A tryptophan sits on one helix of this VapC toxin, a bacterial PIN domain ribonuclease, in a site that also offers several leucines, an acidic stretch and an arginine. The binder designed against it is a nanobody, numbered sequentially along its chain.

The target: MNFVLDCSIAMAWCFEDEATEFTDSVLEELAQGSAKVPSIWFLEVANVLAISERRGRTNQAKITQFLRLLSSLPITVDAKTGEKAFTDVLTLARTHKLTSYDAAYLELALREGLALATLDEELKRVANKLGVTIL

The starting nanobody: QVQLQESGGGLVQAGGSLRLSCAGSGRTSSVPSWAWFRQAPGKEREFVSSIYPELDRIVYRDSVKGRFTIARDNAANAVYLQMNSLKPEDTAVYYCAARGENSRGYYWGQGTQVTVSS

Predicted complex (target, then binder):
């Protein structure tokens, strides 16, 4: 299955105390399929890792190990997020009171006809309203 | 490059056990994840279990949870699948698989046959 992968799910793989049956099931789905992410995804991952290291939650060795795993996973970057930022993404963010970052995931799912994997309850609610399948 | 060789398959009665082994060679020290897949005749290859040693993560398909256990032996450069309480629907060729860094796909073994008779 091909689906849109929210940064929050991937970060749950990095931190053992955030692991759940659901986040592990998304990893199983990825073992059999592939994921697509908006172009901002890498910056979101990097930002969470940097903040987590600064707060003593992780260290350089663990970050390196996690990035090795991510590089081995079939995650593809969508190239159109910037192109859509001031049109479809902005409209979704304004209409549904989402951040532009959350709206970018929603826009990608709608444009590509893909399911969405996320831990964000508000993003799930809006996605369901618009007919996007939630994993 | 990673090369994988499975062993330990065979014929067993329902309710029985088997232990599959997967010996790895080549650049296995940098492999972040290992998996077992299986393929029954006329069916698509399906996920069974995966292990991510550096994340201390193990994932199982629902139908094998509690019956199958995946394990990694770093020193022996091997991955194992302990299969207990076997059922006829577990009959398949079992494949060991590995993903390398920056890999777009799996390296696959040749497979080992598991047959569970009722």
């Amino acid at each position: 299955m091909n689906f849109v992968l929210d940064c929050s799910i991937a970060m749950a793989w990095c931190f053992e105390d955030e692991a759940t049956e659901f986040t592990d099931s998304v990893l199983e789905e990825l073992a059999q399929g592939s994921a697509k992410v908006p172009s901002i995804w890498f910056l979101e991952v990097a930002n969470v890792l940097a903040i987590s290291e600064r707060r003593g939650r992780t260290n350089q060795a663990k970050i390196t190990q996690f990035l090795r795993l991510l590089s081995s996973l079939p995650i593809t970057v969508d190239a159109k997020t910037g192109e859509k930022a001031f049109t479809d993404v902005l409209t979704l963010a304004r209409t549904h009171k989402l951040t532009s970052y959350d709206a970018a995931y929603l826009e990608l799912a709608l444009r590509e006809g893909l399911a969405l994997a996320t831990l964000d309850e508000e993003l799930k609610r809006v996605a369901n309203k618009l007919g996007v399948t939630i994993l | 490059q990673v090369q994988l060789q499975e062993s330990g398959g065979g014929l067993v009665q329902a309710g029985g056990s088997l232990r599959l082994s997967c010996a790895g060679s080549g650049r296995t020290s940098s492999v972040p994840s290992w998996a077992w897949f299986r393929q029954a005749p006329g069916k698509e290859r399906e996920f069974v279990s995966s292990i991510y040693p550096e994340l201390d993560r193990i994932v199982y398909r629902d139908s094998v949870k509690g019956r199958f256990t995946i394990a990694r032996d770093n020193a022996a450069n091997a991955v194992y699948l302990q299969m207990n309480s076997l059922k006829p629907e577990d009959t398949a060729v079992y494949y060991c698989a590995a993903r390398g860094e920056n890999s777009r796909g799996y390296y696959w073994g040749q497979g080992t046959q598991v047959t569970v008779s009722s």

Every structure here is a model, and every gain, loss or draw is a computational estimate rather than a measurement. Each variant is built from, and compared with, the best design so far, the incumbent.

## Threonine at 59

Is the Val59Thr variant a tighter or a looser binder than the starting design? Far looser, by prediction. The binder's Val59, in CDR2, rests against the target's Asp24, Leu27 and Glu28, while the variant finds no reliable placement. Threonine has nearly valine's shape but trades a methyl for a hydroxyl, which may sit poorly beside Leu27.

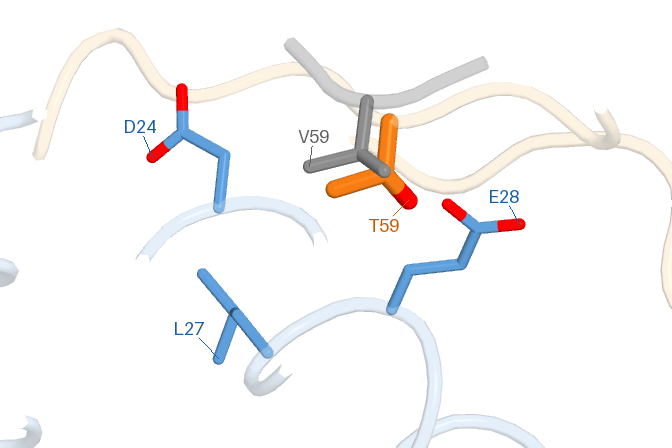
Val59Thr beside the target's Asp24, Leu27 and Glu28, with the old side chain gray, the new one orange and target residues blue. Throughout, dashed lines are the polar contacts of just the one model drawn; some don't hold up in repeat predictions, and the text doesn't count them.

## Leucine at 100

What does Gly100Leu do to the interaction? It tightens it in the model, and this variant becomes the incumbent. Before and after, this CDR3 residue only grazes the target's Ser72, so contacts don't explain the gain. Leucine may help by restricting a loop that glycine leaves flexible.

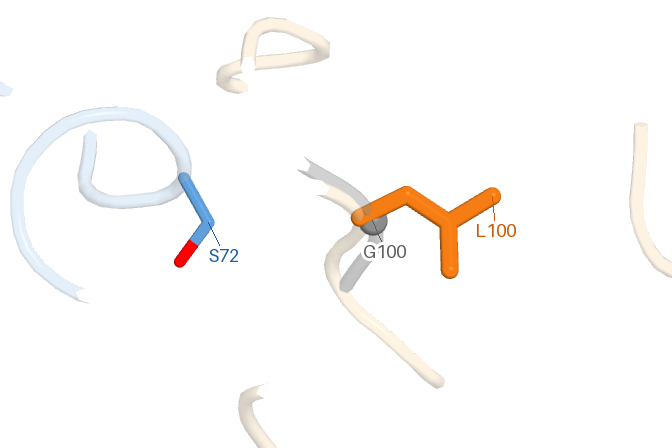
Gly100Leu next to the target's Ser72.

## Phenylalanine at 55

Is it true that Leu55Phe would impair recognition? No, predicted recognition stays about level, and Leu55 remains. This CDR2 leucine nestles against the target's Trp13, Phe66 and Leu69. Phenylalanine keeps the latter two and gives up Trp13 for Cys14 and Gln65, apparently an even trade on a largely hydrophobic patch.

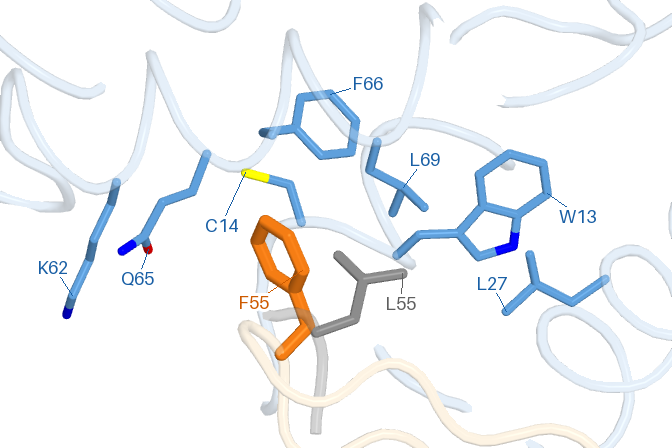
Leu55Phe among the target's Trp13, Cys14, Gln65, Phe66 and Leu69.

## Glycine at 52

Stronger or weaker: which describes the computed binding of Tyr52Gly? Much weaker. The binder's Tyr52, in CDR2, lies across the target's Leu27 and Leu69, and without it the model cannot settle on a complex. Glycine presumably leaves a gap where the ring covered hydrophobic surface.

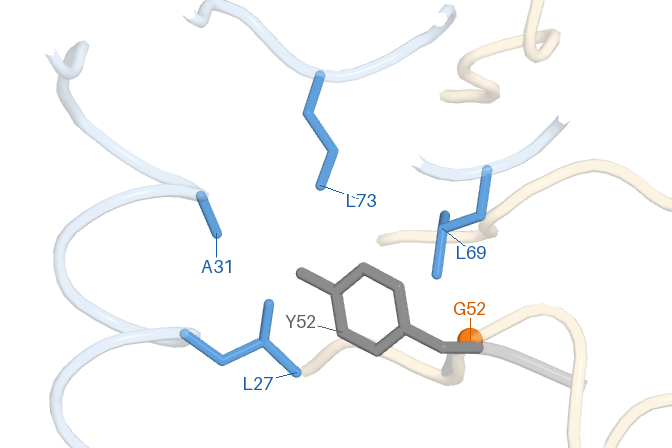
Tyr52Gly laid onto the earlier design's pose, near the target's Leu27, Ala31, Leu69 and Leu73.

## Phenylalanine at 57

Tighter or looser after Arg57Phe? The prediction is far looser. Arg57, in the binder's CDR2, hydrogen-bonds to the target's backbone at Ala12, Trp13 and Phe15 and forms a salt bridge with Asp24. Phenylalanine has neither the donors nor the charge for this, which is probably why no convincing docking emerges.

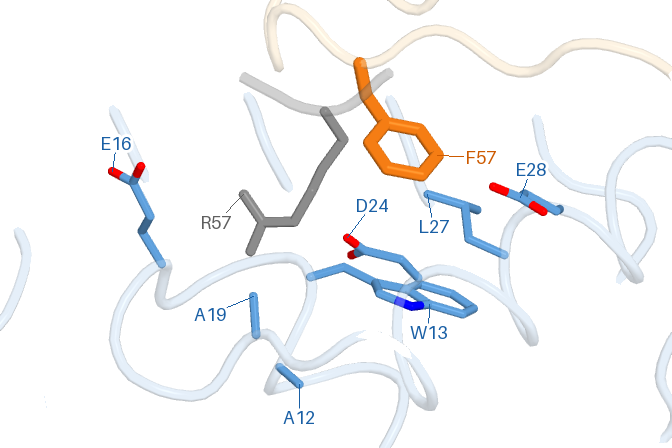
Arg57Phe near the target's Ala12, Trp13, Glu16 and Asp24.

## Threonine at 33

Next to the incumbent, does Ser33Thr bind more tightly or more loosely? Far more loosely, the model says. Ser33, in CDR1, merely brushes the target's Leu69, yet an added methyl leaves the nanobody without a dependable position. So slight a contact doesn't account for the loss.

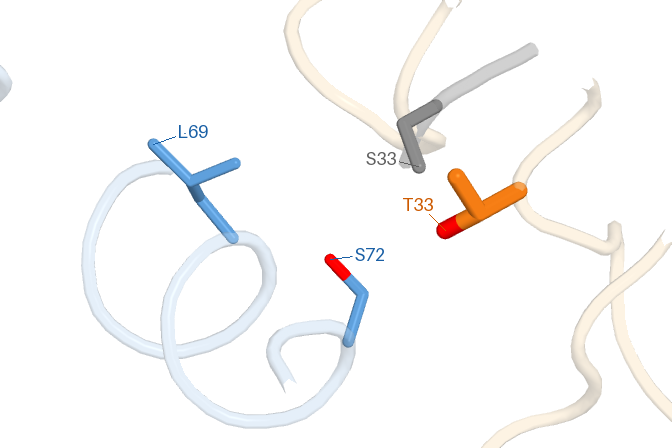
Ser33Thr beside the target's Leu69 and Ser72.

## Phenylalanine at 33

How does Ser33Phe affect the interaction? It holds about steady in the prediction, so serine stays. Where serine skimmed Leu69, the ring leans on the target's Ala31 and Leu73, and the binder's Arg99 gains a hydrogen bond to the backbone of Ser72. Size alone is therefore unlikely to be threonine's problem; its branching next to the backbone might be.

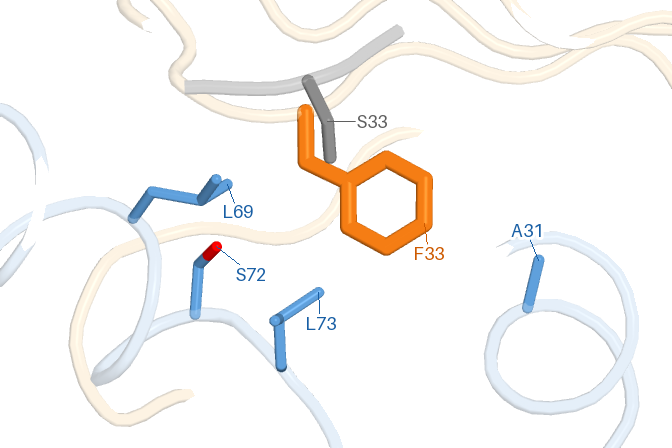
Ser33Phe with the target's Ala31, Leu69, Ser72 and Leu73.

## Aspartate at 30

Ser30Asp would impair recognition: true or false? False, as modelled binding is about the same, and the swap is not kept. Either residue at this CDR1 position hydrogen-bonds to the target's Arg68 through its backbone. Aspartate forms no salt bridge with that arginine, so its charge seems to go unused.

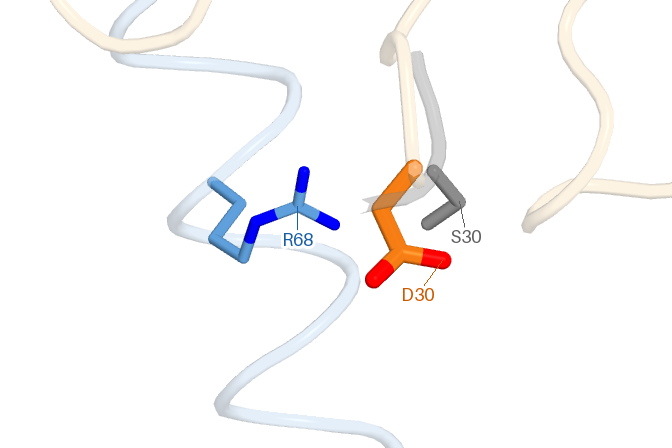
Ser30Asp next to the target's Arg68.

## Positions 59 and 104

Is Val59Met/Arg104Gly expected to bind more strongly or more weakly? More weakly. In the incumbent, Val59 contacts the target's Glu28, and methionine extends this to Asp24 and Leu27. In CDR3, Arg104 grazes Pro74, whereas glycine skims the stretch from Ser71 to Pro74.

The binder's Phe37 also meets Ala31 and Gln32, and its Arg99 bonds to the backbone of Leu30, but its Tyr106 loses a hydrogen bond to the backbone of Ala31. Wider contact brings no benefit here, and neither swap can be singled out as the cause.

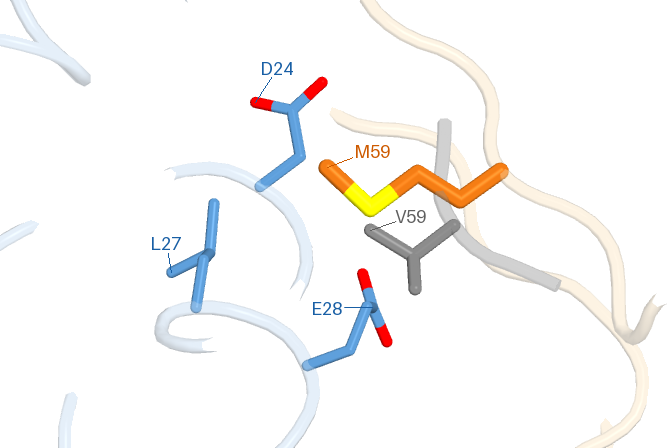
Val59Met against the target's Asp24, Leu27 and Glu28.

## Positions 52 and 102

Tighter or looser with Tyr52Phe/Asn102Leu? Much looser by computation, with no trustworthy arrangement of the complex. Tyr52 had covered the target's Leu27 and Leu69, while Asn102, in CDR3, made backbone hydrogen bonds with Ser71. Losing tyrosine's hydroxyl could matter, or leucine could disfavor the loop shape that asparagine allows, but the pair cannot tell us which.

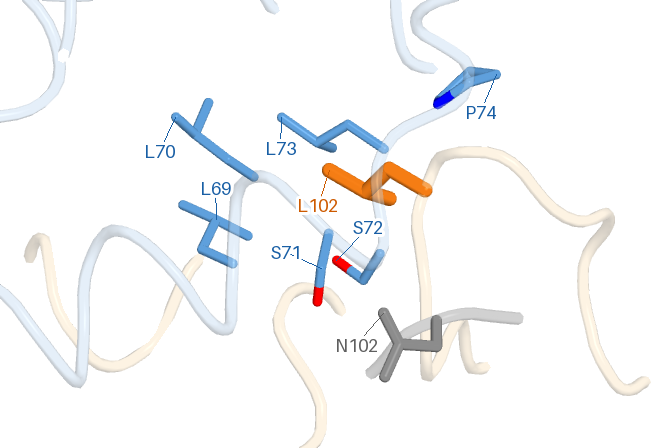
Asn102Leu laid onto the earlier design's pose, along the target's Leu69 to Pro74.

## Positions 31 and 104

Compared with the incumbent, is Val31Ile/Arg104Lys a tighter or a looser binder? It is predicted to be tighter, and both swaps carry forward. In CDR1, Val31 had no steady contact, while isoleucine just reaches the target's Arg68. Where Arg104 only brushed Pro74, lysine hydrogen-bonds to the backbone of Ile75, in a target strand. That bond is a plausible source of the gain, though neither swap is tested alone.

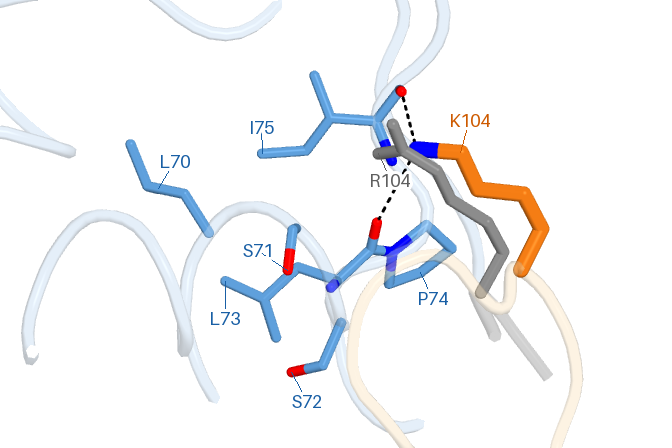
Arg104Lys by the target's Ser71, Pro74 and Ile75.

## Positions 30 and 59

What happens to the interaction with Ser30Thr/Val59Lys? It loosens sharply in the model. Ser30 had hydrogen-bonded to the target's Arg68, but threonine holds no lasting contact. Lys59 forms a salt bridge with Glu28 while abandoning valine's contact with Leu27.

Elsewhere, the binder's Tyr52 picks up Leu73 and its Arg99 bonds to the backbone of Leu30. However, its Phe47 leaves Glu28, and its Arg57 loses backbone partners at Ala12 and Trp13. The salt bridge seems poor compensation, although either swap could be behind the drop.

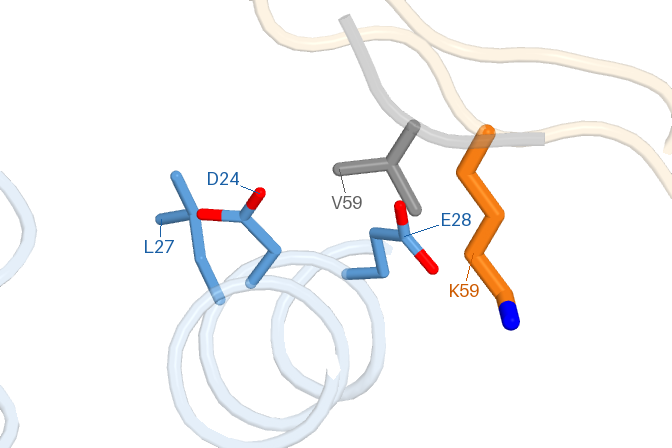
Val59Lys facing the target's Asp24, Leu27 and Glu28.

## Positions 32 and 102

Would Pro32Val/Asn102Gly impair recognition? Yes, predicted recognition suffers. Valine, in CDR1, sits against the target's Arg68 and Ser72 just as proline did. Glycine keeps the backbone pairing with Ser71 and adds a further hydrogen bond there.

Hydrogen bonding to Arg68 passes from the binder's Ser30 to its Ser29, and its Arg27 moves away from that like charge. Its Phe37 and Arg99 gain contacts with Ala31 and Leu30, respectively. Little here explains the loss, though glycine may make CDR3 too flexible.

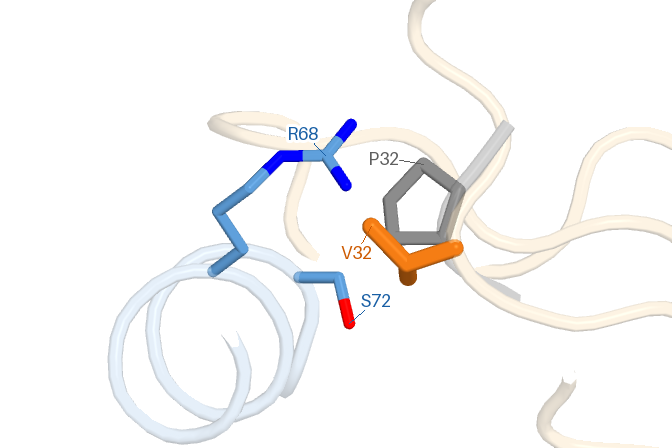
Pro32Val beside the target's Arg68 and Ser72.

## Positions 32 and 55

Stronger or weaker for Pro32Val/Leu55Ile? Stronger, the model predicts, making this the new incumbent. Val32 keeps proline's contacts with the target's Arg68 and Ser72 and adds Leu69. Ile55 retains leucine's hold on Trp13 and Leu69 but lets go of Phe66.

Again the binder's Ser29 takes over from Ser30 at Arg68, its Arg27 withdraws and its Phe37 meets Ala31, while its Arg57 now also lies against Asp24. A closer hydrophobic fit around Leu69 may be the benefit. Since Pro32Val appears in both a loss and a gain, its companion swap evidently matters.

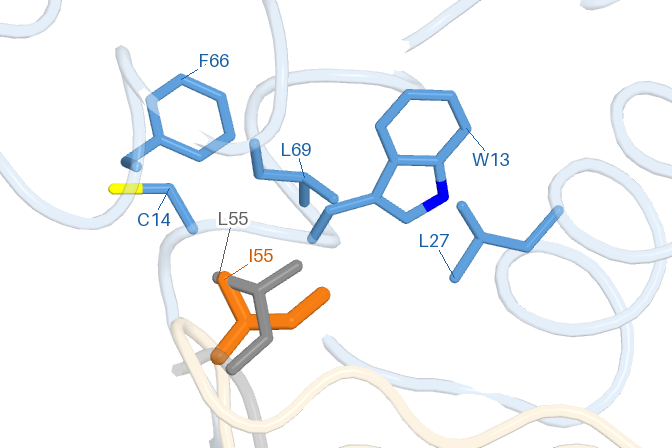
Leu55Ile among the target's Trp13, Phe66 and Leu69.

## Methionine at 52

Does Tyr52Met leave binding tighter or looser? Looser, by prediction, so tyrosine stays. Methionine reaches the same target residues, Leu27 and Leu69. The binder's Phe37 gains Gln32, but its Val59 slips off Leu27. A flexible chain probably fills this space less well than tyrosine's broad, rigid ring.

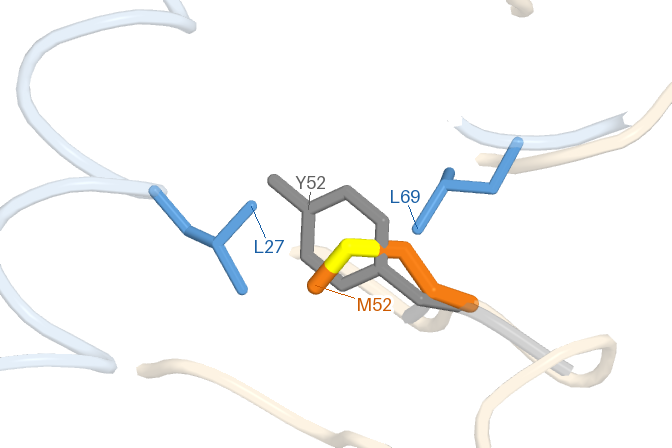
Tyr52Met against the target's Leu27 and Leu69.

## The resulting design

The best design overall carries Val31Ile/Pro32Val/Leu55Ile/Gly100Leu/Arg104Lys. It is predicted to bind far better than the starting nanobody, with a confidently modelled interface.

Its sequence: QVQLQESGGGLVQAGGSLRLSCAGSGRTSSIVSWAWFRQAPGKEREFVSSIYPEIDRIVYRDSVKGRFTIARDNAANAVYLQMNSLKPEDTAVYYCAARLENSKGYYWGQGTQVTVSS

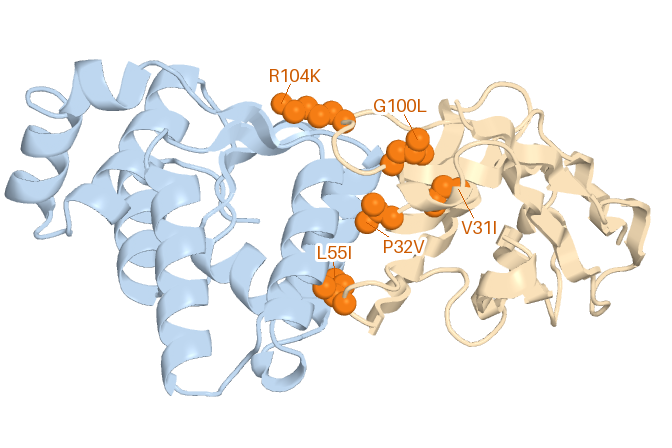
The whole final complex, with the target pale blue, the binder pale orange and side chains that differ from the start as orange spheres.

## What this target wants

The predictions favor hydrophobic cover over the target's Trp13, Leu27 and Leu69. On the binder, that means tyrosine at 52, valine at 59 and a sizeable nonpolar residue at 55, where isoleucine does well alongside Val32. The framework's Phe37 and Phe47 extend the cover around the target's Ala31.

Around this core, the models favor specific polar partners. The binder's Arg57 engages Asp24 and the backbone of Trp13, while its Glu54 and Glu101 form salt bridges with Arg68. In CDR3, Asn102 and Ser103 pair backbone to backbone with Ser71, Lys104 reaches the backbone of Ile75, and leucine beats glycine at 100 despite scant contact.

The predictions argue against glycine or methionine at 52, phenylalanine at 57, and threonine at 33 or 59. Longer side chains at 59 and replacements for Asn102 also fare poorly, though only in combination with other swaps. Extra contacts alone are no sign of better predicted binding, especially when the hold on Leu27 or the hydrogen bonds from Arg57 give way.